Researcher: How does an antibody grip a surface where acidic side chains on a helix sit among arginines and aromatic rings? That is the problem at this site on RuvC, the crossover junction endodeoxyribonuclease.

The target sequence is: MRVLGVDPGLTRCGVGVVEGVAGRPLTMRGVGVVRTPADAELGLRLVAIEQGIEQWLDEYRPECVAVERVFSQHNVRTVMGTAQASAVAMLCAARRGIPVALHTPSEVKAAVTGSGRADKAQVGAMVTRLLRLDAPPKPADAADALALAICHIWRAPAQNRLQQAVALHASKGRTA

The starting Fv is: VH: QITLKESGPTLVKPTQTLTLTCTFSGFSLIKDPGGVSWIRQPPGKALEWLASIIGFDNENYNPSLKSRLTVTKDTSKNQVVLTMTNMDPVDTATYYCARSRRMTFIYWGQGTLVTVSS VL: DIQMTQSPSSLSTSVGDRVTITCRASQDISNFLAWYQQKPGKAPKLLIYDADKLQSGVASRFSGSGSGTDFTFTISSLQPEDVATYFCQQADFTPRTFGQGTKLEIK

Modelled complex:
Amino acid sequence: MRVLGVDPGLTRCGVGVVEGVAGRPLTMRGVGVVRTPADAELGLRLVAIEQGIEQWLDEYRPECVAVERVFSQHNVRTVMGTAQASAVAMLCAARRGIPVALHTPSEVKAAVTGSGRADKAQVGAMVTRLLRLDAPPKPADAADALALAICHIWRAPAQNRLQQAVALHASKGRTA
Amino acid sequence: QITLKESGPTLVKPTQTLTLTCTFSGFSLIKDPGGVSWIRQPPGKALEWLASIIGFDNENYNPSLKSRLTVTKDTSKNQVVLTMTNMDPVDTATYYCARSRRMTFIYWGQGTLVTVSS
Amino acid sequence: DIQMTQSPSSLSTSVGDRVTITCRASQDISNFLAWYQQKPGKAPKLLIYDADKLQSGVASRFSGSGSGTDFTFTISSLQPEDVATYFCQQADFTPRTFGQGTKLEIK
């Protein structure tokens, strides 16, 4: 199963591609950040996010997109931009018929480290170990995107059957 | 029609920095899927992937050379620039830029031979 | 790094013959394999992508097959203009890696 993890943000959108199955070694296929200029108009920033996510979907052809669930009672200014970026990522996946899964930050932390309260360093260290990387991914947004993809691979046995059916339907256009 | 052309010095001394420019036409780094990649071929040897750039500041480097490589872009000029530091005679090769997509190199420039010698 | 091993390293055969070149990856790369043709002094040309898909503008005598670790490139009827070096490239893992090549000559 190949999963694109998206840690959404208006200025920096973390992305990471992980392939594997639960109980087997996982492989990182790619990691990065989709960046937008902070001083550009909002609509143009959303276009830039859309173009970046589309390039990642085209490049890696994942079977599922895992997006961090937006849930915050604090920091209203940040949550709006995060929700906008999240919506763009979900739209890109939906247009391609690629299933979207939402995972909370604590769910991801619990899956990767065993603690829903883990800090960034603990998450980064576990991602580095699980993916057999030489160094922790940077910036933290990229590491979080990889953690999200790992979480999905481990948490989604029943979702895997549904996503396989949807992916087979979406893949009809690739053979022509 | 997609075209790419490499330009830069053909002779570099050991320890110097190499700068190569890929000028392309027929596609957009911003709007189109895929990107531009740099590949080299030492005389009589296998091709070696160096770096790729995909649109929005997504740069990927060969891990064995990452500390020596920088790839940048100028979308207004349709150019991608490769910088490689601390050149050594073993870096003598033909350097190509290519239009790449899904980690495959679809259209290649003609290549430029770079010789590293004292 | 994924090592790509081609066989044979060189091949001499006659016009009209069927040519077969093999490529083995050191790990499972699914179908993410490309085949290139390179003539002396020229840039490589993409022939086959995704193991078995013919690039636009490439002659139908070229084909590819395989998945996982074992891949085959075939020229159904060798033509004089097919004298070149052929190499495979895996497009699944970083770094992207190439086979050493198979030099094809005509007797």
């Amino acid at each position: 199963m190949r999963v694109l993890g998206v840690d959404p943000g208006l200025t920096r959108c973390g992305v990471g591609v992980v392939e594997g199955v639960a109980g087997r070694p996982l492989t990182m296929r790619g990691v990065g950040v989709v960046r937008t200029p902070a001083d550009a108009e909002l609509g143009l920033r959303l276009v830039a996010i859309e173009q970046g996510i589309e390039q990642w979907l085209d490049e890696y052809r994942p079977e599922c997109v895992a997006v961090e669930r937006v849930f915050s009672q604090h920091n209203v200014r940040t949550v709006m931009g995060t929700a906008q970026a999240s919506a763009v990522a979900m739209l890109c996946a939906a247009r391609r018929g690629i299933p979207v899964a939402l995972h909370t930050p604590s769910e991801v932390k619990a899956a990767v480290t065993g603690s829903g309260r883990a800090d960034k360093a603990q998450v980064g260290a576990m991602v580095t170990r699980l993916l057999r990387l030489d160094a922790p991914p940077k910036p933290a947004d990229a590491a979080d995107a990889l953690a999200l993809a790992i979480c999905h691979i481990w948490r989604a046995p029943a979702q895997n059957r549904l996503q396989q059916a949807v992916a087979l339907h979406a893949s009809k256009g690739r053979t022509a | 029609q997609i075209t790419l052309k490499e330009s830069g010095p053909t002779l570099v001394k050991p320890t110097q920095t190499l700068t190569l420019t890929c000028t392309f036409s027929g596609f957009s780094l911003i709007k189109d899927p895929g990107g531009v990649s740099w590949i080299r071929q030492p005389p009589g040897k296998a091709l070696e992937w160096l770096a790729s750039i995909i649109g929005f500041d997504n740069e990927n480097y060969n891990p064995s050379l990452k500390s020596r490589l920088t790839v940048t872009k100028d979308t207004s000029k349709n150019q991608v620039v490769l910088t490689m530091t601390n050149m050594d005679p073993v870096d003598t090769a033909t350097y190509y830029c290519a239009r790449s997509r899904r980690m495959t190199f679809i259209y290649w420039g003609q290549g430029t031979l770079v010789t590293v010698s004292s | 790094d994924i090592q790509m091993t081609q066989s044979p390293s060189s091949l001499s055969t006659s016009v009209g013959d069927r040519v077969t070149i093999t490529c083995r990856a050191s790990q499972d790369i699914s179908n993410f394999l490309a085949w290139y043709q390179q003539k002396p002094g020229k840039a490589p040309k993409l022939l086959i992508y995704d193991a078995d898909k013919l690039q636009s503008g490439v002659a139908s005598r070229f084909s590819g097959s395989g998945s996982g670790t074992d891949f085959t490139f075939t020229i159904s009827s060798l033509q004089p203009e097919d004298v070149a070096t052929y190499f495979c490239q895996q497009a699944d893992f970083t770094p992207r890696t190439f086979g050493q090549g198979t030099k094809l000559e005509i007797k």

Modeller: Every structure and binding effect here is a computed estimate, untested by experiment. HC and LC mark the binder's heavy and light chains, each numbered sequentially.

Researcher: In CDR-H2, HC Phe56 rests against target Ala48, Gln51 and Gly52. Any binding penalty from HC Phe56Asn?

Modeller: None; it's a predicted bonus, and this becomes the current lead. The asparagine only grazes target Gln55, so new contacts don't explain the gain. A small polar residue may simply fit beside this helix more easily.

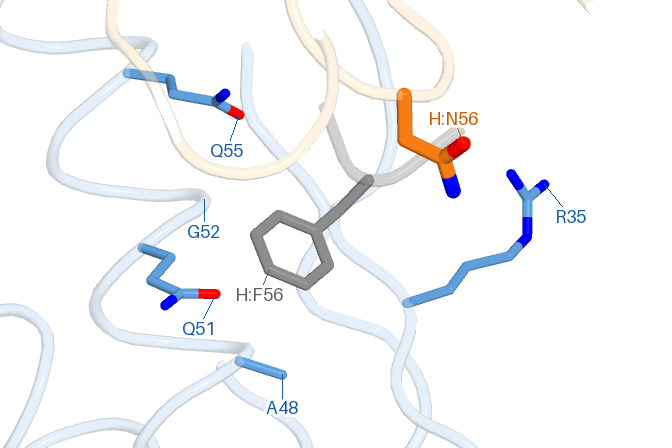
HC Phe56Asn, old side chain gray and new orange, with target Arg35, Ala48, Gln51, Gly52 and Gln55 in blue. Each close-up shows one of several predicted models, with close polar atoms joined by dashes; the text follows the consensus of the predictions, so the two can differ.

Researcher: HC Gly55 skims target Gln55, while LC Phe32 lies against target Arg61 and LC Asp50 salt-bridges it. With HC Gly55Ala + LC Phe32Val + LC Asp50Asn, does the binder hold on differently?

Modeller: Yes, it loses much of its predicted hold, and no reliable pose emerges. Stripping Arg61 of both ring and countercharge is a plausible cause, though the substitutions aren't separated.

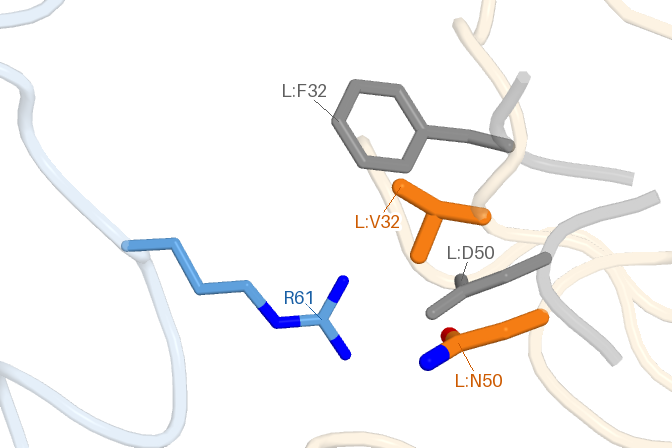
LC Phe32Val + LC Asp50Asn beside target Arg61.

Researcher: HC Arg102, in CDR-H3, salt-bridges target Asp58, hydrogen-bonds to its backbone and leans on target Arg61, while its own backbone bonds to target Glu59. Should HC Arg102His be avoided?

Modeller: Yes, predicted binding drops sharply, leaving the pose uncertain. Histidine, shorter and mostly neutral, probably cannot reproduce the bonds to Asp58.

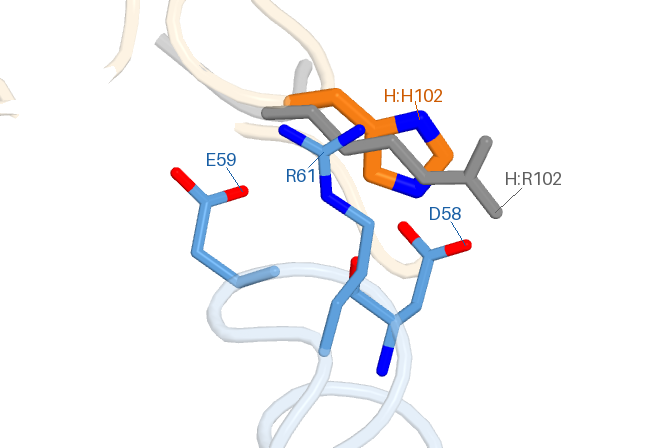
HC Arg102His laid onto the earlier pose, with target Asp58, Glu59 and Arg61.

Researcher: LC Asp50 pairs with target Arg61, and LC Phe93 touches target Arg29. Any penalty from LC Asp50Trp + LC Phe93Trp?

Modeller: Yes, a large predicted penalty, with no dependable placement on the target. Losing the salt bridge could be responsible, as could either bulky indole.

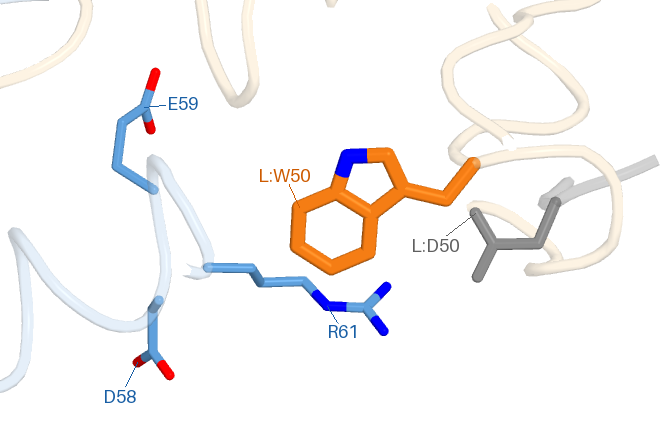
LC Asp50Trp with target Asp58, Glu59 and Arg61.

Researcher: HC Arg102 engages target Asp58; LC Asp92 salt-bridges target Arg2 and makes a backbone hydrogen bond to target Arg29. Does HC Arg102Thr + LC Asp92Thr change the grip?

Modeller: Yes, the modelled grip is far weaker, and the pose is unresolved. Neutral threonines can replace neither salt bridge, which likely matters, but I can't apportion the loss.

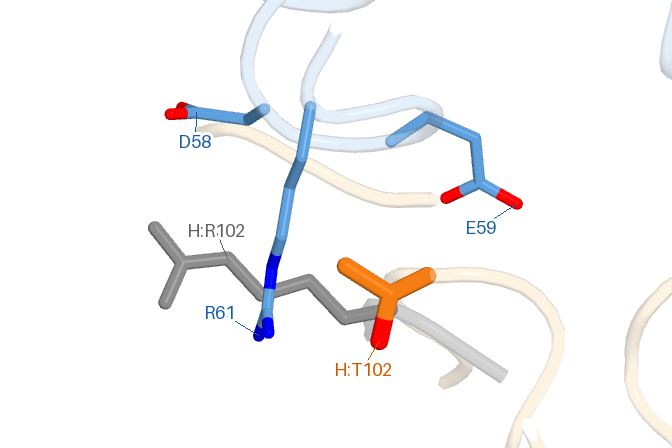
HC Arg102Thr with target Asp58, Glu59 and Arg61.

Researcher: HC Arg102Lys keeps the charge that pairs with target Asp58. Should it be avoided?

Modeller: Yes, computed binding falls steeply. Lysine touches target Asp58 and Arg61 and makes backbone bonds to target Glu59 and Arg61, but the salt bridge and hydrogen bond to Asp58 disappear. New contacts from HC Met103 to target Tyr60 and LC Arg96 to target Glu59 don't compensate. Arginine's branched guanidinium apparently offers something beyond charge.

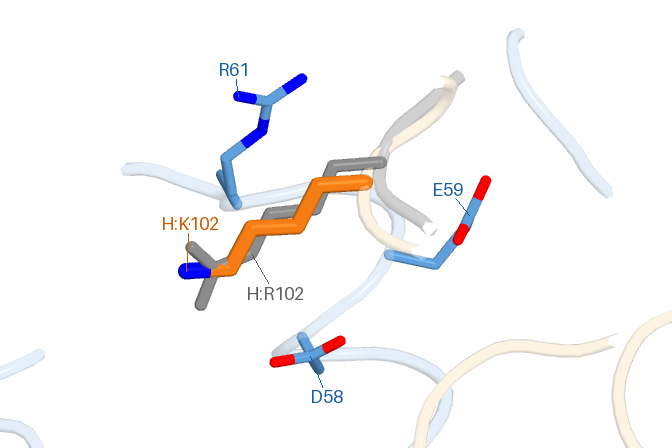
HC Arg102Lys with target Asp58, Glu59 and Arg61.

Researcher: HC Arg101 also salt-bridges target Asp58, and LC Phe32 flanks target Arg61. Any cost to HC Arg101Asn + LC Phe32Tyr?

Modeller: Yes, a heavy predicted cost, with no trustworthy pose. I suspect the lost charge more than the added hydroxyl, but this round cannot distinguish them.

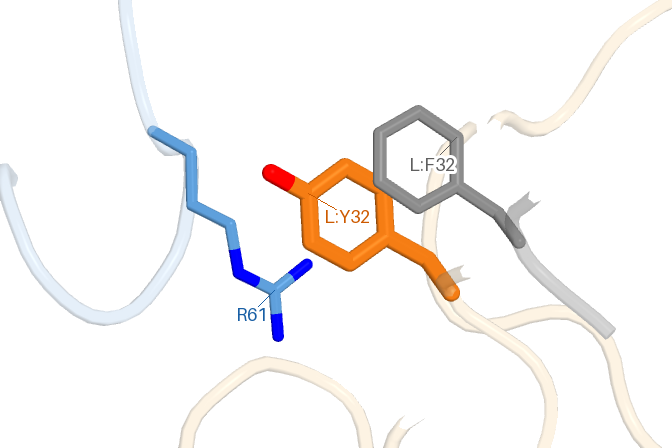
LC Phe32Tyr beside target Arg61.

Researcher: HC Asp32, in CDR-H1, hydrogen-bonds through its backbone to target Gln55. If we swap in HC Asp32Leu, is the hold any different?

Modeller: Yes, the expected hold is much poorer, and the binder has no settled position. A backbone contact doesn't explain that; perhaps aspartate supports the loop's shape.

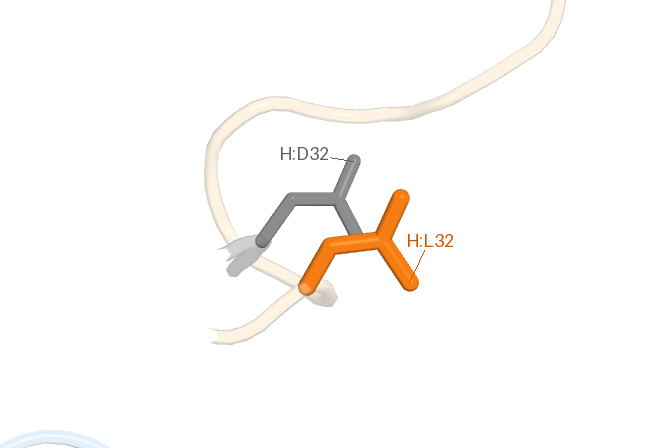
HC Asp32Leu, with no target residue close enough to draw.

Researcher: HC Asn60 just brushes target Arg29 and Tyr60. Should we steer clear of HC Asn60Trp?

Modeller: Yes, predicted binding drops greatly. Tryptophan meets target Gly30 and HC Asp57 reaches target Arg35, but HC Asn58 loses its hydrogen bond to target Tyr60. The large ring may displace CDR-H2.

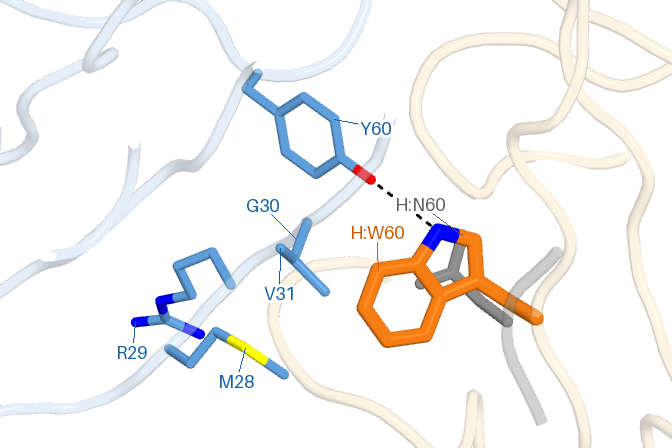
HC Asn60Trp with target Met28, Arg29, Gly30, Val31 and Tyr60.

Researcher: HC Ile54 sits against target Glu59, and HC Arg101 pairs with target Asp58. Any penalty from HC Ile54Arg + HC Arg101Ile?

Modeller: Yes, a severe one in the prediction, without a credible pose. Adding a charge near Glu59 seemingly cannot make up for losing both the isoleucine and the Asp58 salt bridge.

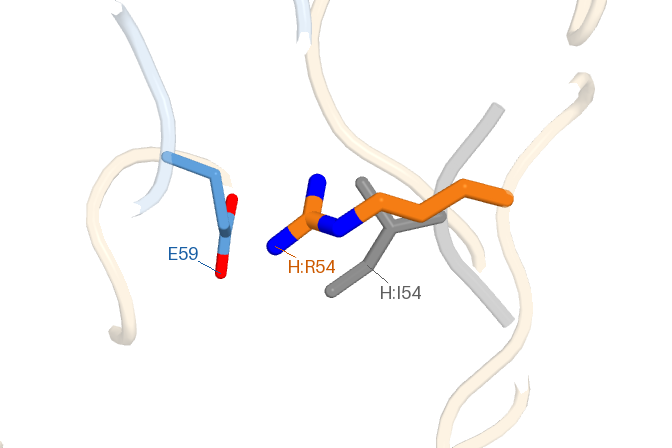
HC Ile54Arg laid onto the earlier pose, beside target Glu59.

Researcher: HC Pro33 touches target Asp58; HC Ile54 and the backbone of HC Met103 contact target Glu59. Does HC Pro33Arg + HC Ile54Arg + HC Met103Asn alter the hold?

Modeller: Yes, it is predicted to loosen drastically, and no contacts can be assigned reliably. Two long arginines may crowd the helix despite its acidity, and removing proline may slacken CDR-H1.

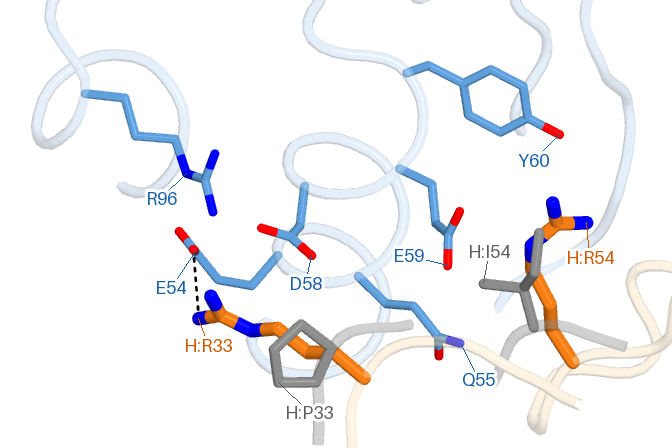
HC Pro33Arg + HC Ile54Arg with target Glu54, Gln55, Asp58, Glu59, Tyr60 and Arg96.

Researcher: HC Ile30 makes a backbone bond to target Gln55, and HC Arg102 spans target Asp58, Glu59 and Arg61. Should HC Ile30Arg + HC Arg102Ala be avoided?

Modeller: Yes, modelled binding plunges and the pose is undetermined. That fits the other replacements of HC Arg102, so it says little about HC Ile30Arg itself.

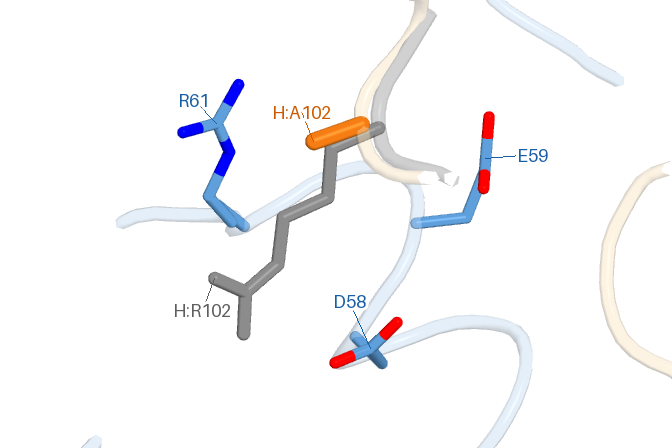
HC Arg102Ala laid onto the earlier pose, with target Asp58, Glu59 and Arg61.

Researcher: HC Ile54 presses against target Glu59. Any penalty from its isomer, in HC Ile54Leu?

Modeller: Yes, a predicted penalty, though less severe. Leucine keeps that contact, and HC Asn56 gains a hydrogen bond to target Gln55, so the contacts don't account for it. Isoleucine's branching may suit the loop better. The current lead still carries only HC Phe56Asn.

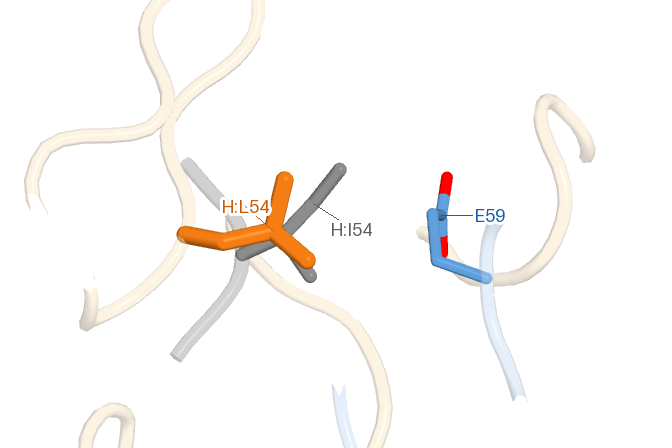
HC Ile54Leu beside target Glu59.

Researcher: HC Met103 bonds through its backbone to target Glu59, and LC Phe32 lies along target Arg61. With HC Met103Lys + LC Phe32Tyr, does the binder hold on differently?

Modeller: Yes, it is predicted to hold on better, and both join the current lead. Tyrosine stays against Arg61, while lysine only skims target Glu59 and Tyr60. Positive charge near the acidic helix may help, but neither substitution is isolated. Tyrosine's acceptance here also points to HC Arg101Asn as the earlier liability.

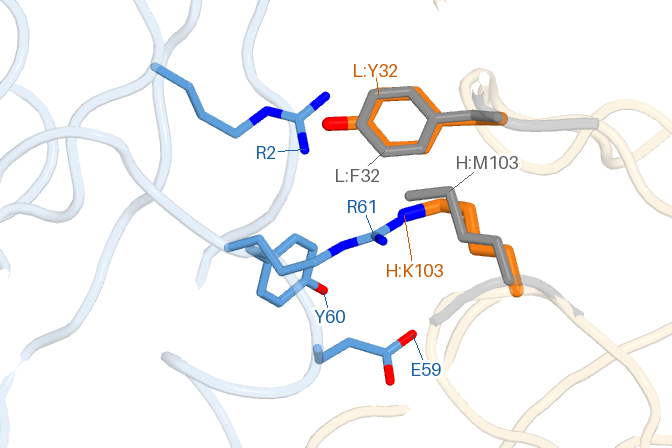
HC Met103Lys + LC Phe32Tyr with target Arg2, Glu59, Tyr60 and Arg61.

Researcher: HC Asn58 touches target Trp56 and hydrogen-bonds to target Tyr60, LC Ser30 has no lasting contact, and LC Phe93 meets target Arg29. Should HC Asn58His + LC Ser30Lys + LC Phe93Tyr be avoided?

Modeller: No, it boosts predicted binding, and all three are carried forward. Histidine keeps asparagine's contacts and also rests against Tyr60. Lysine salt-bridges target Glu19, despite nearby target Arg2, and tyrosine stays on Arg29. The added packing, the new ion pair or both could explain the gain.

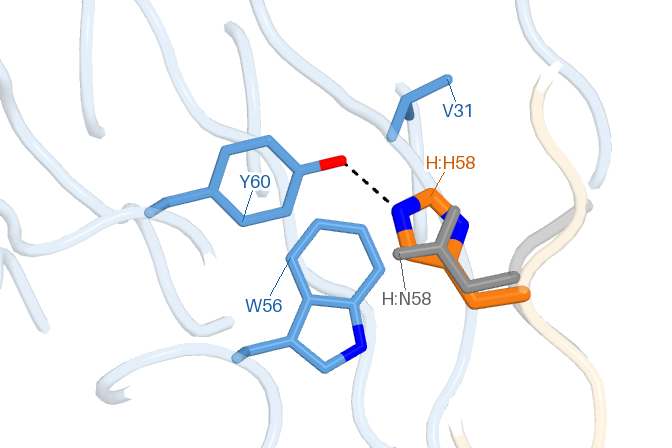
HC Asn58His with target Val31, Trp56 and Tyr60.

Researcher: HC Lys31 grazes target Gln51 and Gln55, and LC Thr94 has no consistent partner. Any penalty from HC Lys31Thr + LC Thr94Asp?

Modeller: None; it's a computed bonus, and both enter the current lead. Threonine settles against Gln51, while aspartate sits near target Glu59, a like charge that hardly explains a gain. HC Asn60 now hydrogen-bonds to target Tyr60. HC Arg102 loses its bond to target Asp58's backbone, shifts its own backbone bonding from target Glu59 to Asp58 and Arg61, and is no longer near target Arg96. The benefit may come from the threonine contact or this wider adjustment.

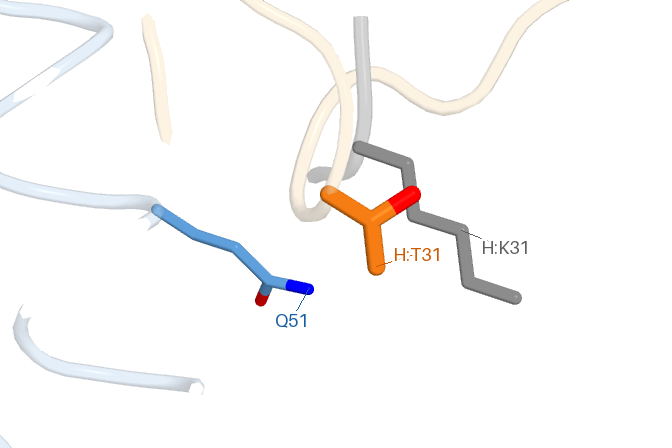
HC Lys31Thr beside target Gln51.

Researcher: Which design is best overall?

Modeller: The current lead, predicted to bind far better than the start. It carries HC Lys31Thr + HC Phe56Asn + HC Asn58His + HC Met103Lys + LC Ser30Lys + LC Phe32Tyr + LC Phe93Tyr + LC Thr94Asp.

Its sequence is: VH: QITLKESGPTLVKPTQTLTLTCTFSGFSLITDPGGVSWIRQPPGKALEWLASIIGNDHENYNPSLKSRLTVTKDTSKNQVVLTMTNMDPVDTATYYCARSRRKTFIYWGQGTLVTVSS VL: DIQMTQSPSSLSTSVGDRVTITCRASQDIKNYLAWYQQKPGKAPKLLIYDADKLQSGVASRFSGSGSGTDFTFTISSLQPEDVATYFCQQADYDPRTFGQGTKLEIK

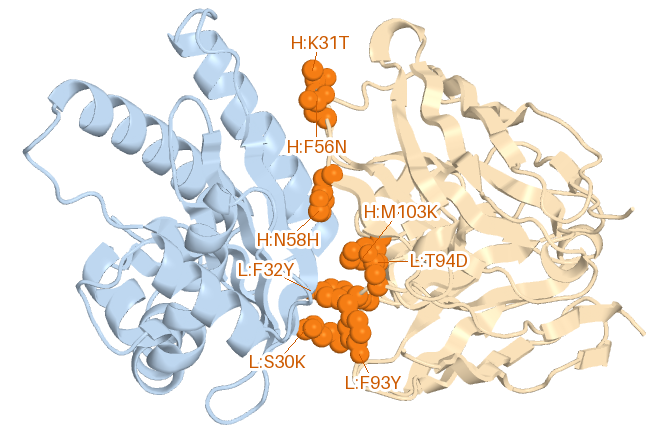
The whole final complex, target pale blue and binder pale orange, with side chains that differ from the start as orange spheres.

Researcher: What does this target want from a binder?

Modeller: The predictions favor well-placed positive charges facing the acidic helix. In the final model, HC Arg101 pairs with target Asp58, and HC Lys103 and LC Arg96 with target Glu59. They favor arginine at HC 102 over every alternative tried, although its final contacts are backbone bonds and packing against target Arg61. That target arginine is also met by LC Asp50 and an aromatic ring at LC 32, while LC Asp92 and LC Lys30 pair with target Arg2 and Glu19 respectively.

Around these charges, they favor HC Ile54 against target Glu59, HC His58 against target Trp56 and Tyr60, LC Tyr93 on target Arg29, and small polar residues at HC 31, 32, 56 and 60, with the CDR-H1 backbone bonding to target Gln55. Several of these preferences rest on grouped substitutions. The predictions argue against leucine at HC 32 or 54, tryptophan at HC 60, and combinations that put arginine at HC 54 or remove existing salt bridges.